Side-chain recognition between an antibody Fv and phosphoribosylpyrophosphate synthetase

The target is a bacterial phosphoribosylpyrophosphate synthetase, or possibly one domain of it, and the binder is an antibody Fv.

Target sequence: MYKDMADAVESMKEKGFTHTYKISENAITCQELEREFDIENLSIVDSYSHDSGTDPGSESTVYSIESKDGVKGTLVLGFGMYSDPNKAKLIDRLLKKG

Starting binder: VH: QVQLQESGPGLVKPSETLSLTCTVSGFSVKHGLWHWVRQAPGKGLEWLGVIMPASLTYYNTPFTSRLTISVDTSKNQFSLKLSSVTAADTAVYYCARMKEGSLEHWGQGTLVTVSS VL: EIVLTQSPDFQSVTPKEKVTITCRASQSVGSYLHWYQQKPDQSPKLLIKHASTLHSGIPSRFSGSGSGTDFTLTINSLEAEDAATYYCQQTDDKHLTFGQGTKLEIK

The two are predicted to dock like this:
């Protein structure tokens, strides 16, 4: 589908996924709205992964995410978030929905 | 409960490709973090690599040119291919699942011997 | 690469004694350090996660402590079934590493 990470992010922005979602220790937040979201109100629409085996220092997956009230944005996940027990729990709950 | 089981040939010739499969039960392979770890006879544990959701992979540096880890969601399996093997690749190979940052579930291990 | 150095490599121990195994990291790993037990011809088994959290089902005689670069696994009253090789392992970096192992035998 996507050629690389830059193509994926640009394509997601063109489709309206312009907000920035972040994972903190206890919540998923939207940076621009300074607002926390319940996992149950978030849906994954699409994803793209960058293969770390050929491009060191750029290992991540970008997700396009939409809230029930229409907030569309991207969430970038890397290995360090999976090794944190609190963030890993949030990620596991989010991914099981998708 | 989550269970993992390694399978594959126990004997591989030098210069050929070592190919192993880990069958996962009790959990969907597409949602987990799946590791390969090996242990040469009488030696310690050596991490090989991980495959993460959406097929994101990280490989241990010495293996980046020879190792491929992949997922087959239809069979609920993930696999390891290690090309151009030598006697130094003789080891017990373990598959493992990372949960909340630690390797909580392990397969029983399978010995692969590289010999003419 | 983060190198984990365990001490001692080998220890012969008497039942009921307190046993201490150390793991030293070449750079700080925060609390992202885990301990595994491996008996002969068996898979590794998770004991302690994130430096000090006892994994479900592990006896309370096992404990872990430390942060940063210096970590300790303690067995407060050694039992015969604790004869095994113990490994520390870090997940602070995506290039996961194990310590070289500490083998415990019963006198």
């Amino acid at each position: 589908m996507y050629k690389d990470m830059a193509d994926a992010v640009e394509s997601m922005k063109e489709k309206g996924f312009t907000h920035t979602y972040k994972i903190s220790e206890n919540a998923i937040t939207c940076q621009e709205l300074e607002r926390e979201f319940d996992i149950e109100n978030l849906s994954i629409v699409d994803s793209y992964s960058h293969d770390s085996g050929t491009d060191p220092g750029s290992e991540s997956t970008v997700y396009s995410i939409e809230s029930k009230d229409g907030v569309k944005g991207t969430l970038v996940l890397g290995f360090g978030m999976y090794s944190d027990p609190n963030k890993a729990k949030l990620i596991d709950r989010l991914l099981k929905k998708g | 409960q989550v269970q993992l089981q390694e399978s594959g040939p126990g004997l591989v010739k030098p210069s050929e490709t070592l190919s192993l499969t880990c069958t996962v039960s009790g959990f969907s392979v597409k949602h987990g973090l799946w590791h390969w770890v090996r242990q040469a006879p009488g030696k310690g544990l050596e991490w090989l690599g991980v495959i993460m959701p959406a097929s994101l992979t990280y490989y241990n540096t010495p293996f980046t040119s020879r190792l491929t880890i992949s997922v087959d969601t239809s069979k609920n399996q993930f696999s390891l291919k290690l090309s151009s093997v030598t006697a130094a690749d003789t080891a017990v190979y373990y598959c493992a699942r990372m949960k909340e940052g630690s390797l909580e579930h392990w397969g029983q291990g399978t010995l692969v011997t590289v010999s003419s | 690469e983060i190198v984990l150095t365990q001490s001692p490599d080998f220890q012969s121990v008497t039942p009921k004694e307190k046993v201490t195994i150390t793991c030293r990291a070449s750079q700080s790993v925060g609390s992202y350090l885990h301990w595994y037990q491996q008996k002969p011809d068996q898979s590794p088994k998770l004991l302690i996660k994130h430096a000090s959290t006892l994994h479900s089902g592990i006896p309370s005689r096992f404990s872990g402590s430390g942060s940063g670069t210096d970590f300790t696994l303690t067995i407060n009253s050694l039992e015969a079934e604790d004869a095994a090789t113990y490994y520390c392992q870090q997940t602070d970096d995506k290039h996961l590493t194990f310590g070289q192992g500490t083998k415990l035998e019963i006198k």

The site combines helical residues, including Phe79, Tyr82, Pro85 and Leu95, with strand residues such as Ser49 and loop residues such as Glu59. Binder residues are marked HC for the heavy chain or LC for the light chain, and unmarked residues belong to the target. Numbering is sequential along each chain and follows no antibody scheme.

However plausible, the structures and binding effects described here are computed, not measured. Each variant is built on the current lead, initially the starting binder, and its substitutions are kept only if it becomes the new lead.

The first variant combines HC H31Y, HC G101Q and LC T91L. HC His31 rests against Leu95 and Lys96, while the backbones of HC Gly101 and LC Thr91 hydrogen-bond to Tyr82 and Ser83, respectively. This variant is predicted to lose affinity. It cannot be placed reliably on the target, so its contacts are unknown. Larger side chains may hinder the close approach that backbone hydrogen bonds require.

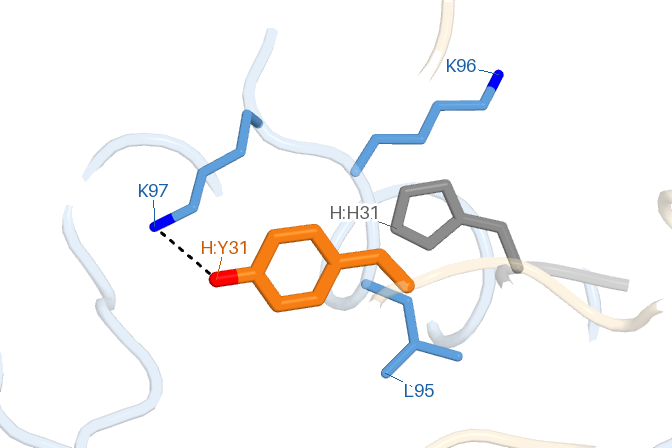
HC H31Y is shown with the old side chain in gray, the new one in orange, and target Leu95, Lys96 and Lys97 in blue. Here and below, any dashes link polar atoms that lie close in one sampled model; the text counts only contacts that most of the models share.

HC M98Y, LC H50L and LC K94F alter a methionine touching Phe79, a histidine touching Pro85, and a lysine that meets Phe79 and forms a salt bridge with Glu59. The modelled complex is likely looser than with the current lead. Its geometry is uncertain, but phenylalanine cannot pair with a carboxylate, which may account for part of the loss.

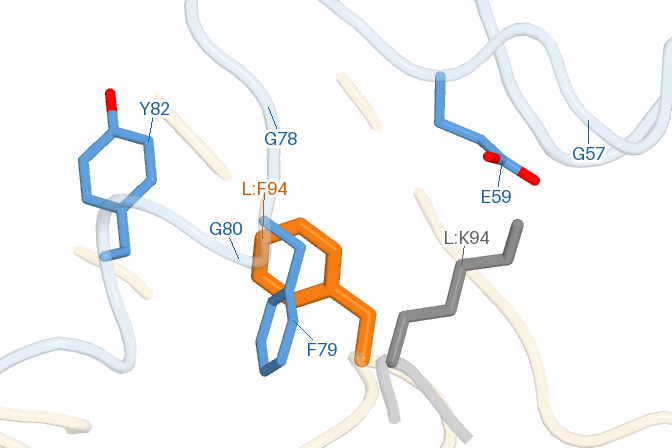
LC K94F is laid onto the lead's pose near target Glu59, Phe79 and Tyr82.

HC M52F, HC S55G and LC S52T replace a methionine that only grazes Phe79 and Tyr82 and two serines without lasting target contacts. With these substitutions, predicted affinity falls. No dependable structure emerges, and the sparse original contacts do not explain the result.

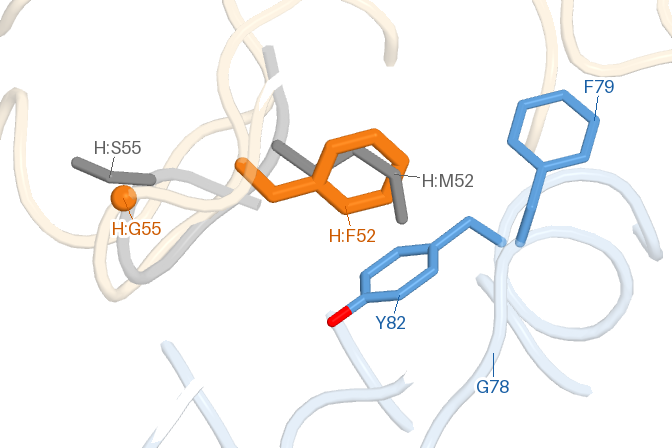
HC M52F and HC S55G appear with target Gly78, Phe79 and Tyr82.

In the third HC binding loop, E100L and G101H change a glutamate lying against Pro85 and Lys89 and the glycine bonded to the Tyr82 backbone. Applied to the current lead, the pair is predicted to disfavor binding strongly. The new contacts are unresolved. Removing an acid near Lys89 may be costly, as may replacing glycine, which permits unusual backbone turns.

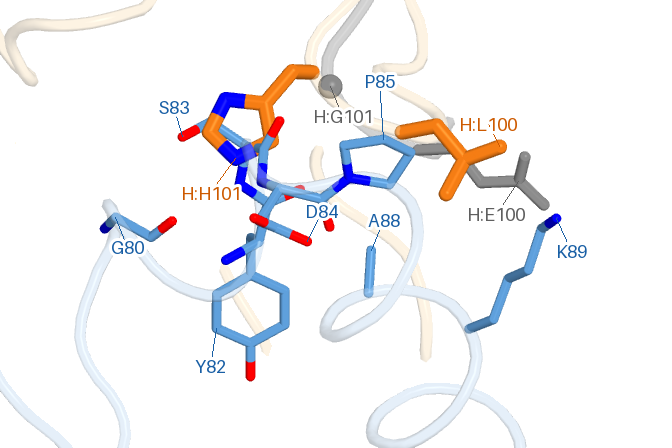
HC E100L and HC G101H are overlaid on the lead's pose beside target Tyr82, Pro85 and Lys89.

The next variant carries HC Y58R, LC Y32L and LC K94V. HC Tyr58 touches Phe79 and hydrogen-bonds to the Glu59 backbone, LC Tyr32 touches Ser83 and bonds to Asp84, and LC Lys94 pairs with Glu59. The variant loses computed affinity. Its placement is unclear, though neither new LC side chain could supply the polar interaction it replaces, a plausible cost.

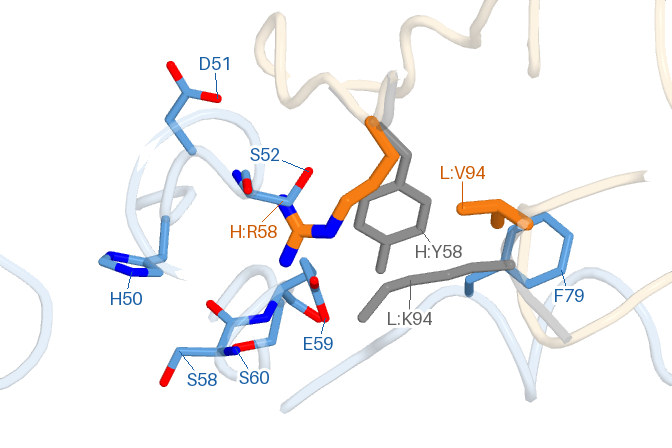
HC Y58R and LC K94V are superimposed on the lead's pose near target Asp51, Glu59 and Phe79.

HC P53G, HC L56F and LC L96Y alter three nonpolar contacts. HC Pro53 sits on Tyr82 and Leu95, HC Leu56 on Ser49, Glu59 and Ser60, and LC Leu96 on Phe79. The complex is expected to be looser than with the current lead. Without a trustworthy structure, added loop flexibility and crowding by the rings both remain possible causes.

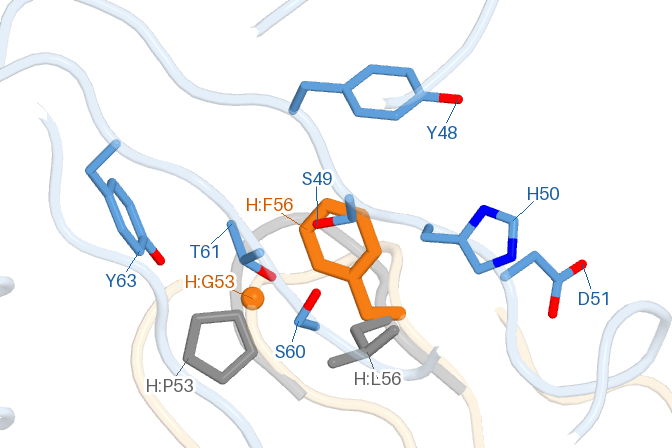
HC L56F and HC P53G are laid onto the lead's pose by target Ser49, Ser60 and Tyr63.

HC M52F returns alongside HC Y58V and HC K99E. HC Met52 skims Phe79 and Tyr82, HC Tyr58 engages Glu59 and Phe79, and HC Lys99 has no regular target partner. Predicted affinity rises, and this variant becomes the current lead. HC Phe52 contacts both target rings, HC Val58 makes no stable contact, and HC Glu99 lies near the like-charged Asp92. Elsewhere, HC His31 reaches Gly98 and HC Glu100 leaves Pro85. Better packing may outweigh the apparent costs, but no single substitution can be credited.

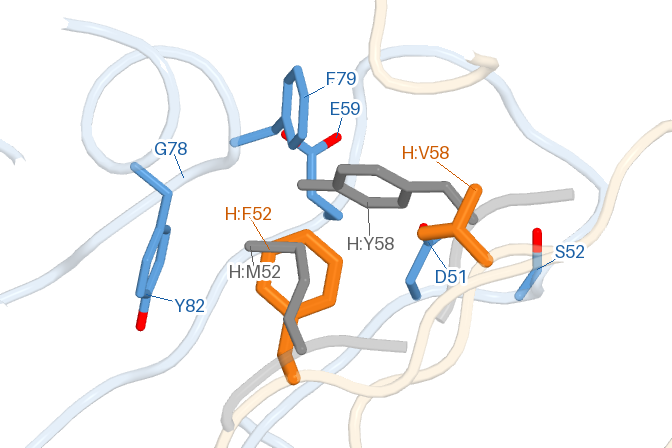
HC Y58V and HC M52F appear with target Glu59, Phe79 and Tyr82.

LC H50Y and LC K94F are tested on this lead, where LC His50 touches Pro85 and bonds to the Ser83 backbone. LC Lys94 bridges to Glu59, bonds to the Asp55 backbone and touches Pro56 and Phe79. The pair strongly disfavors binding in the prediction. No reliable arrangement is found, but this is another loss involving removal of the positive charge at LC 94, suggesting that it matters.

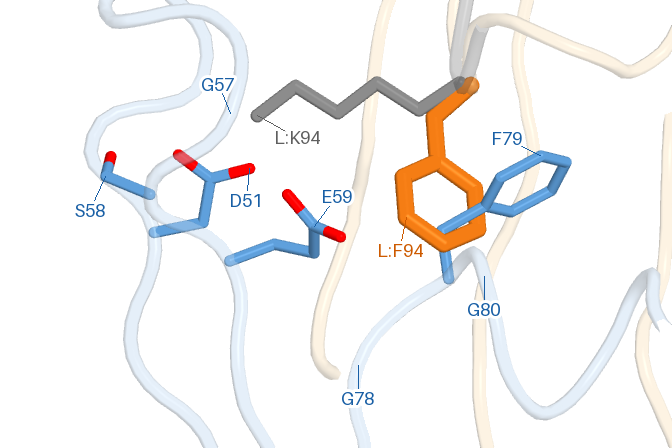
LC K94F is overlaid on the lead's pose among target Gly57, Glu59 and Phe79.

HC H31W, LC Y32H and LC K94H replace a histidine against Leu95 and Gly98, the tyrosine bonded to Asp84, and the lysine paired with Glu59. The variant is predicted to lose a great deal of affinity. Its contacts cannot be assigned. Histidine, shorter than lysine and mostly neutral, is probably a poor partner for Glu59, although the other substitutions may contribute.

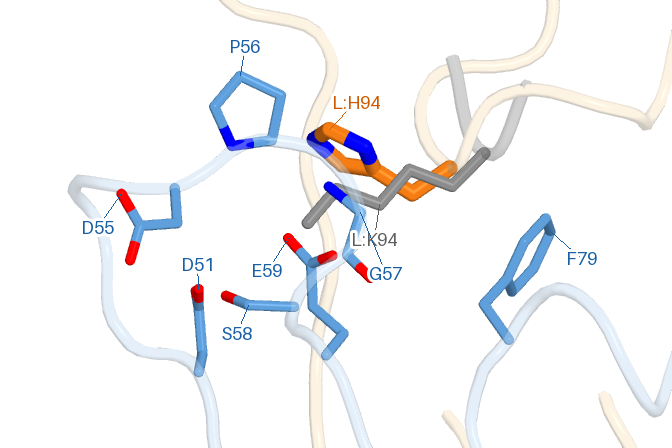
LC K94H is shown with target Asp55, Pro56, Glu59 and Phe79.

HC P53I alone changes the proline that lies on Tyr82 and Leu95 and, in this lead, bonds through its backbone to Ser49. The modelled complex is far looser than with the current lead and has no well-defined geometry. Since isoleucine is also nonpolar, proline's compact ring or its restraint on the loop probably matters more than hydrophobicity alone.

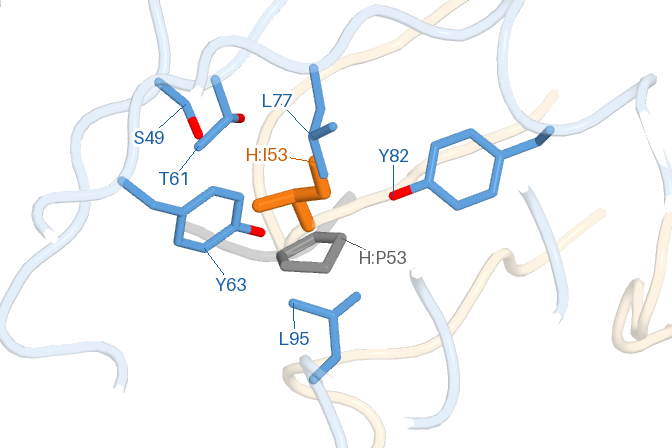
HC P53I is shown among target Ser49, Tyr82 and Leu95.

LC L96M exchanges the leucine against Phe79 for an unbranched side chain of similar size. With it, computed affinity falls sharply. The binding mode is uncertain, so contacts offer no explanation, but leucine's branched shape may fit the ring better than the more flexible methionine.

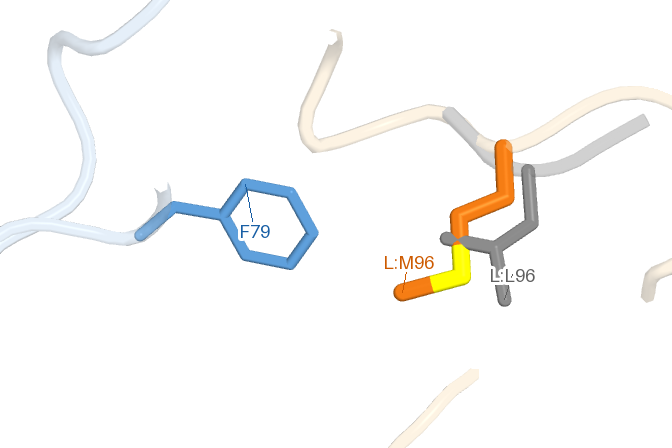
LC L96M appears beside target Phe79.

HC F52M and HC V58I replace the phenylalanine touching Phe79 and Tyr82 and a valine with no consistent contact. Together they are predicted to favor binding, and both pass into the current lead. HC Met52 now engages both rings, and HC Ile58 reaches Glu59 and Phe79. HC His31 trades Gly98 for Lys96, and HC Glu100 regains Pro85. Isoleucine's extra carbon may fill space that valine leaves empty, while methionine adapts to the rings.

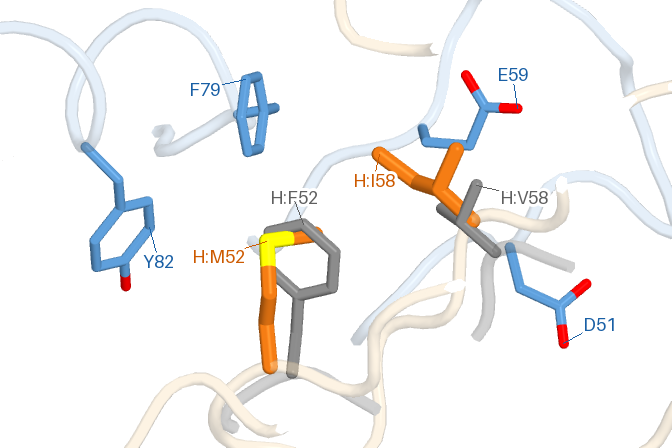
HC F52M and HC V58I are drawn with target Glu59, Phe79 and Tyr82.

HC L33D puts an acid in place of the leucine resting on Tyr82. The variant suffers a large loss of predicted affinity. It yields no credible structure, but a carboxylate would probably have to shed water against the aromatic ring with little compensation.

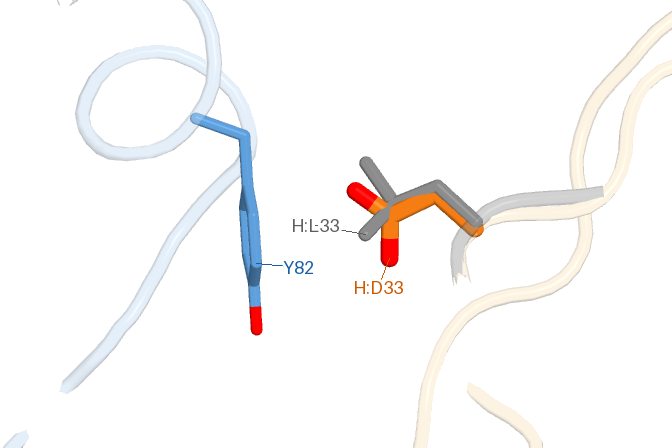
HC L33D is laid onto the lead's pose next to target Tyr82.

HC H31Q and HC L56S alter a histidine that bonds to the Leu95 backbone and touches Lys96, and a leucine spanning Ser49, Asp51, Glu59 and Ser60. The complex is expected to be looser than with the current lead. HC Gln31 contacts Leu95 and Lys96 and bonds to both backbones, whereas HC Ser56 only brushes the surface. Lost packing at HC 56 is the likelier cause, though it is not tested separately.

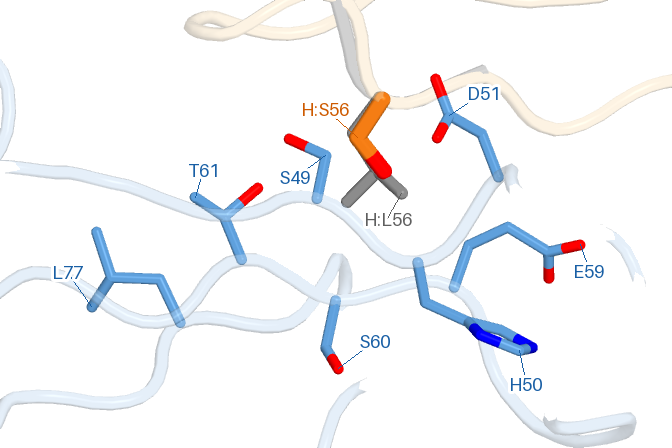
HC L56S is shown with target Ser49, Asp51, Glu59 and Ser60.

HC L33V shortens the leucine on Tyr82 by one carbon. Predicted affinity rises, and the variant becomes the current lead. HC Val33 still touches Tyr82, so the contacts do not explain the gain. Taken with the aspartate result, it suggests that this position suits a compact, nonpolar side chain.

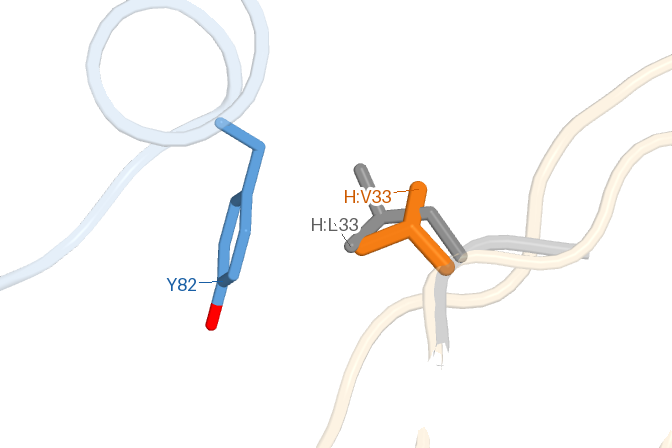
HC L33V appears beside target Tyr82.

HC M52F is now tested alone, replacing a methionine in contact with Phe79 and Tyr82. Applied to the current lead, it is computed to disfavor binding. HC Phe52 retains only Tyr82, and HC Met98 also loses Phe79. The rigid ring seems to fit these surroundings less well, so the earlier gain that included it may reflect its companion substitutions or different neighbors.

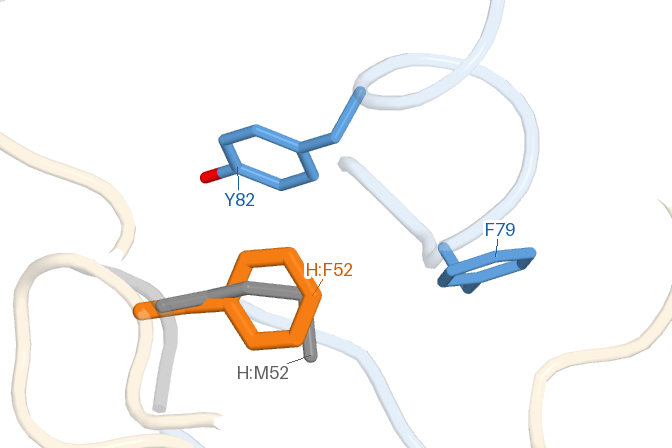
HC M52F is drawn with target Phe79 and Tyr82.

HC F27Y and LC K94R modify the phenylalanine against Lys96 and the lysine that pairs with Glu59 and touches Phe79. The variant gains predicted affinity and becomes the current lead. HC Tyr27 keeps Lys96 and adds a hydrogen bond to Asp92, although HC Arg97 loses its salt bridge to that residue. LC Arg94 preserves the Glu59 bridge and Phe79 contact while extending over Pro56 and Gly57. The added hydroxyl, the broader cationic group, or both may be responsible.

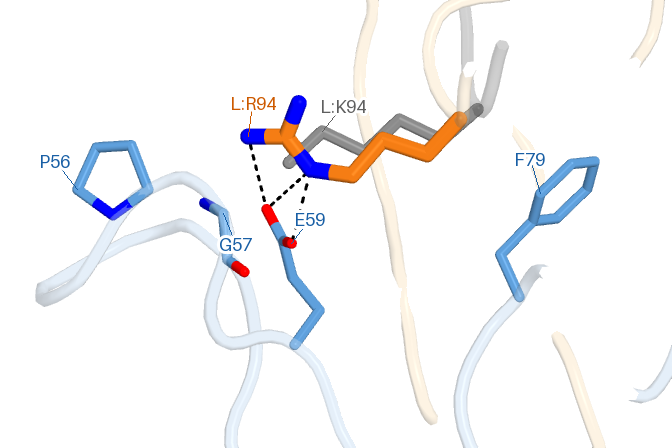
LC K94R is shown among target Pro56, Gly57, Glu59 and Phe79.

HC P53F and LC H50I replace the proline on Tyr82 and Leu95 and the histidine on Pro85. The modelled complex is much looser than with the current lead. LC Ile50 keeps Pro85, but HC Phe53 leaves Tyr82 and lies against Thr61, Leu77, Ile91 and Leu95. HC Met52 also loses Tyr82, and the hydrogen bonds from HC Ala54 to Ser49 and HC Tyr27 to Asp92 disappear. New bonds from HC Ser55 to Ser49 and the HC Met98 backbone to Tyr82 apparently do not compensate. As with isoleucine, added bulk at HC 53 may displace the loop.

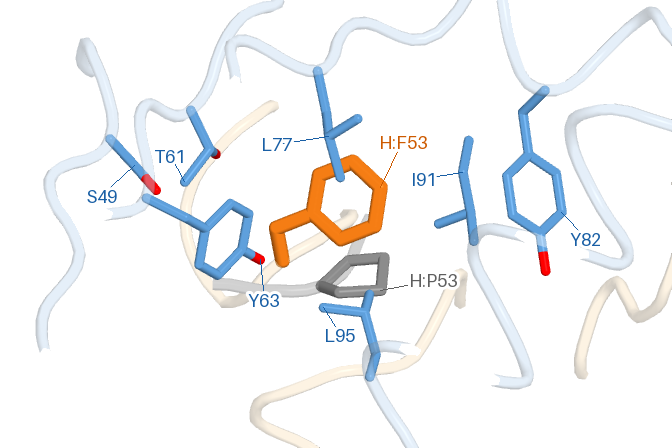
HC P53F is shown with target Thr61, Leu77, Tyr82, Ile91 and Leu95.

The best design of the series therefore carries HC F27Y, L33V, Y58I and K99E with LC K94R. It is predicted to bind far better than the starting binder, and its interface is modelled with confidence.

Final binder: VH: QVQLQESGPGLVKPSETLSLTCTVSGYSVKHGVWHWVRQAPGKGLEWLGVIMPASLTIYNTPFTSRLTISVDTSKNQFSLKLSSVTAADTAVYYCARMEEGSLEHWGQGTLVTVSS VL: EIVLTQSPDFQSVTPKEKVTITCRASQSVGSYLHWYQQKPDQSPKLLIKHASTLHSGIPSRFSGSGSGTDFTLTINSLEAEDAATYYCQQTDDRHLTFGQGTKLEIK

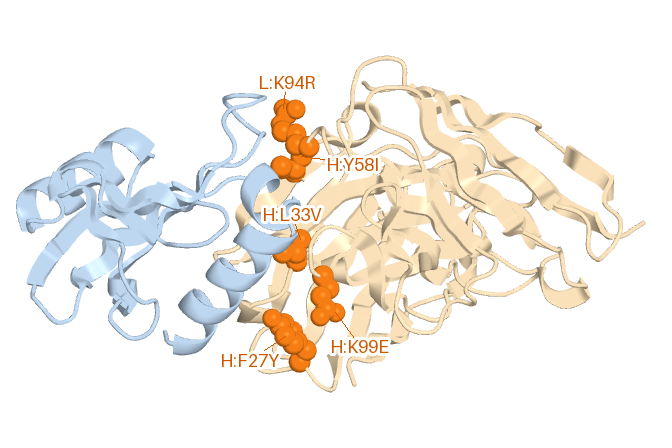
The whole final complex shows the target in pale blue and the binder in pale orange, with side chains that differ from the start as orange spheres.

The predictions favor closely fitted nonpolar side chains around the target's Phe79 and Tyr82. HC Val33 and HC Pro53 meet Tyr82, HC Met98 and LC Leu96 meet Phe79, and HC Met52 spans both. Single substitutions give the clearest guidance, favoring valine at HC 33, methionine at HC 52, proline at HC 53 and leucine at LC 96. Combined substitutions suggest that HC 56 and HC 58 suit aliphatic side chains long enough to reach the surface near Glu59.

Around this center, the favored design places a long cation at LC 94 for Glu59 and tyrosines at HC 27 and LC 32 for Asp92 and Asp84. It also retains HC Glu100 against Pro85 and Lys89, with glycine at HC 101, although all these preferences rest on grouped substitutions. The predictions argue against an acid at HC 33, added bulk at HC 53, loss of the charge at LC 94, and treating hydrophobic side chains as interchangeable.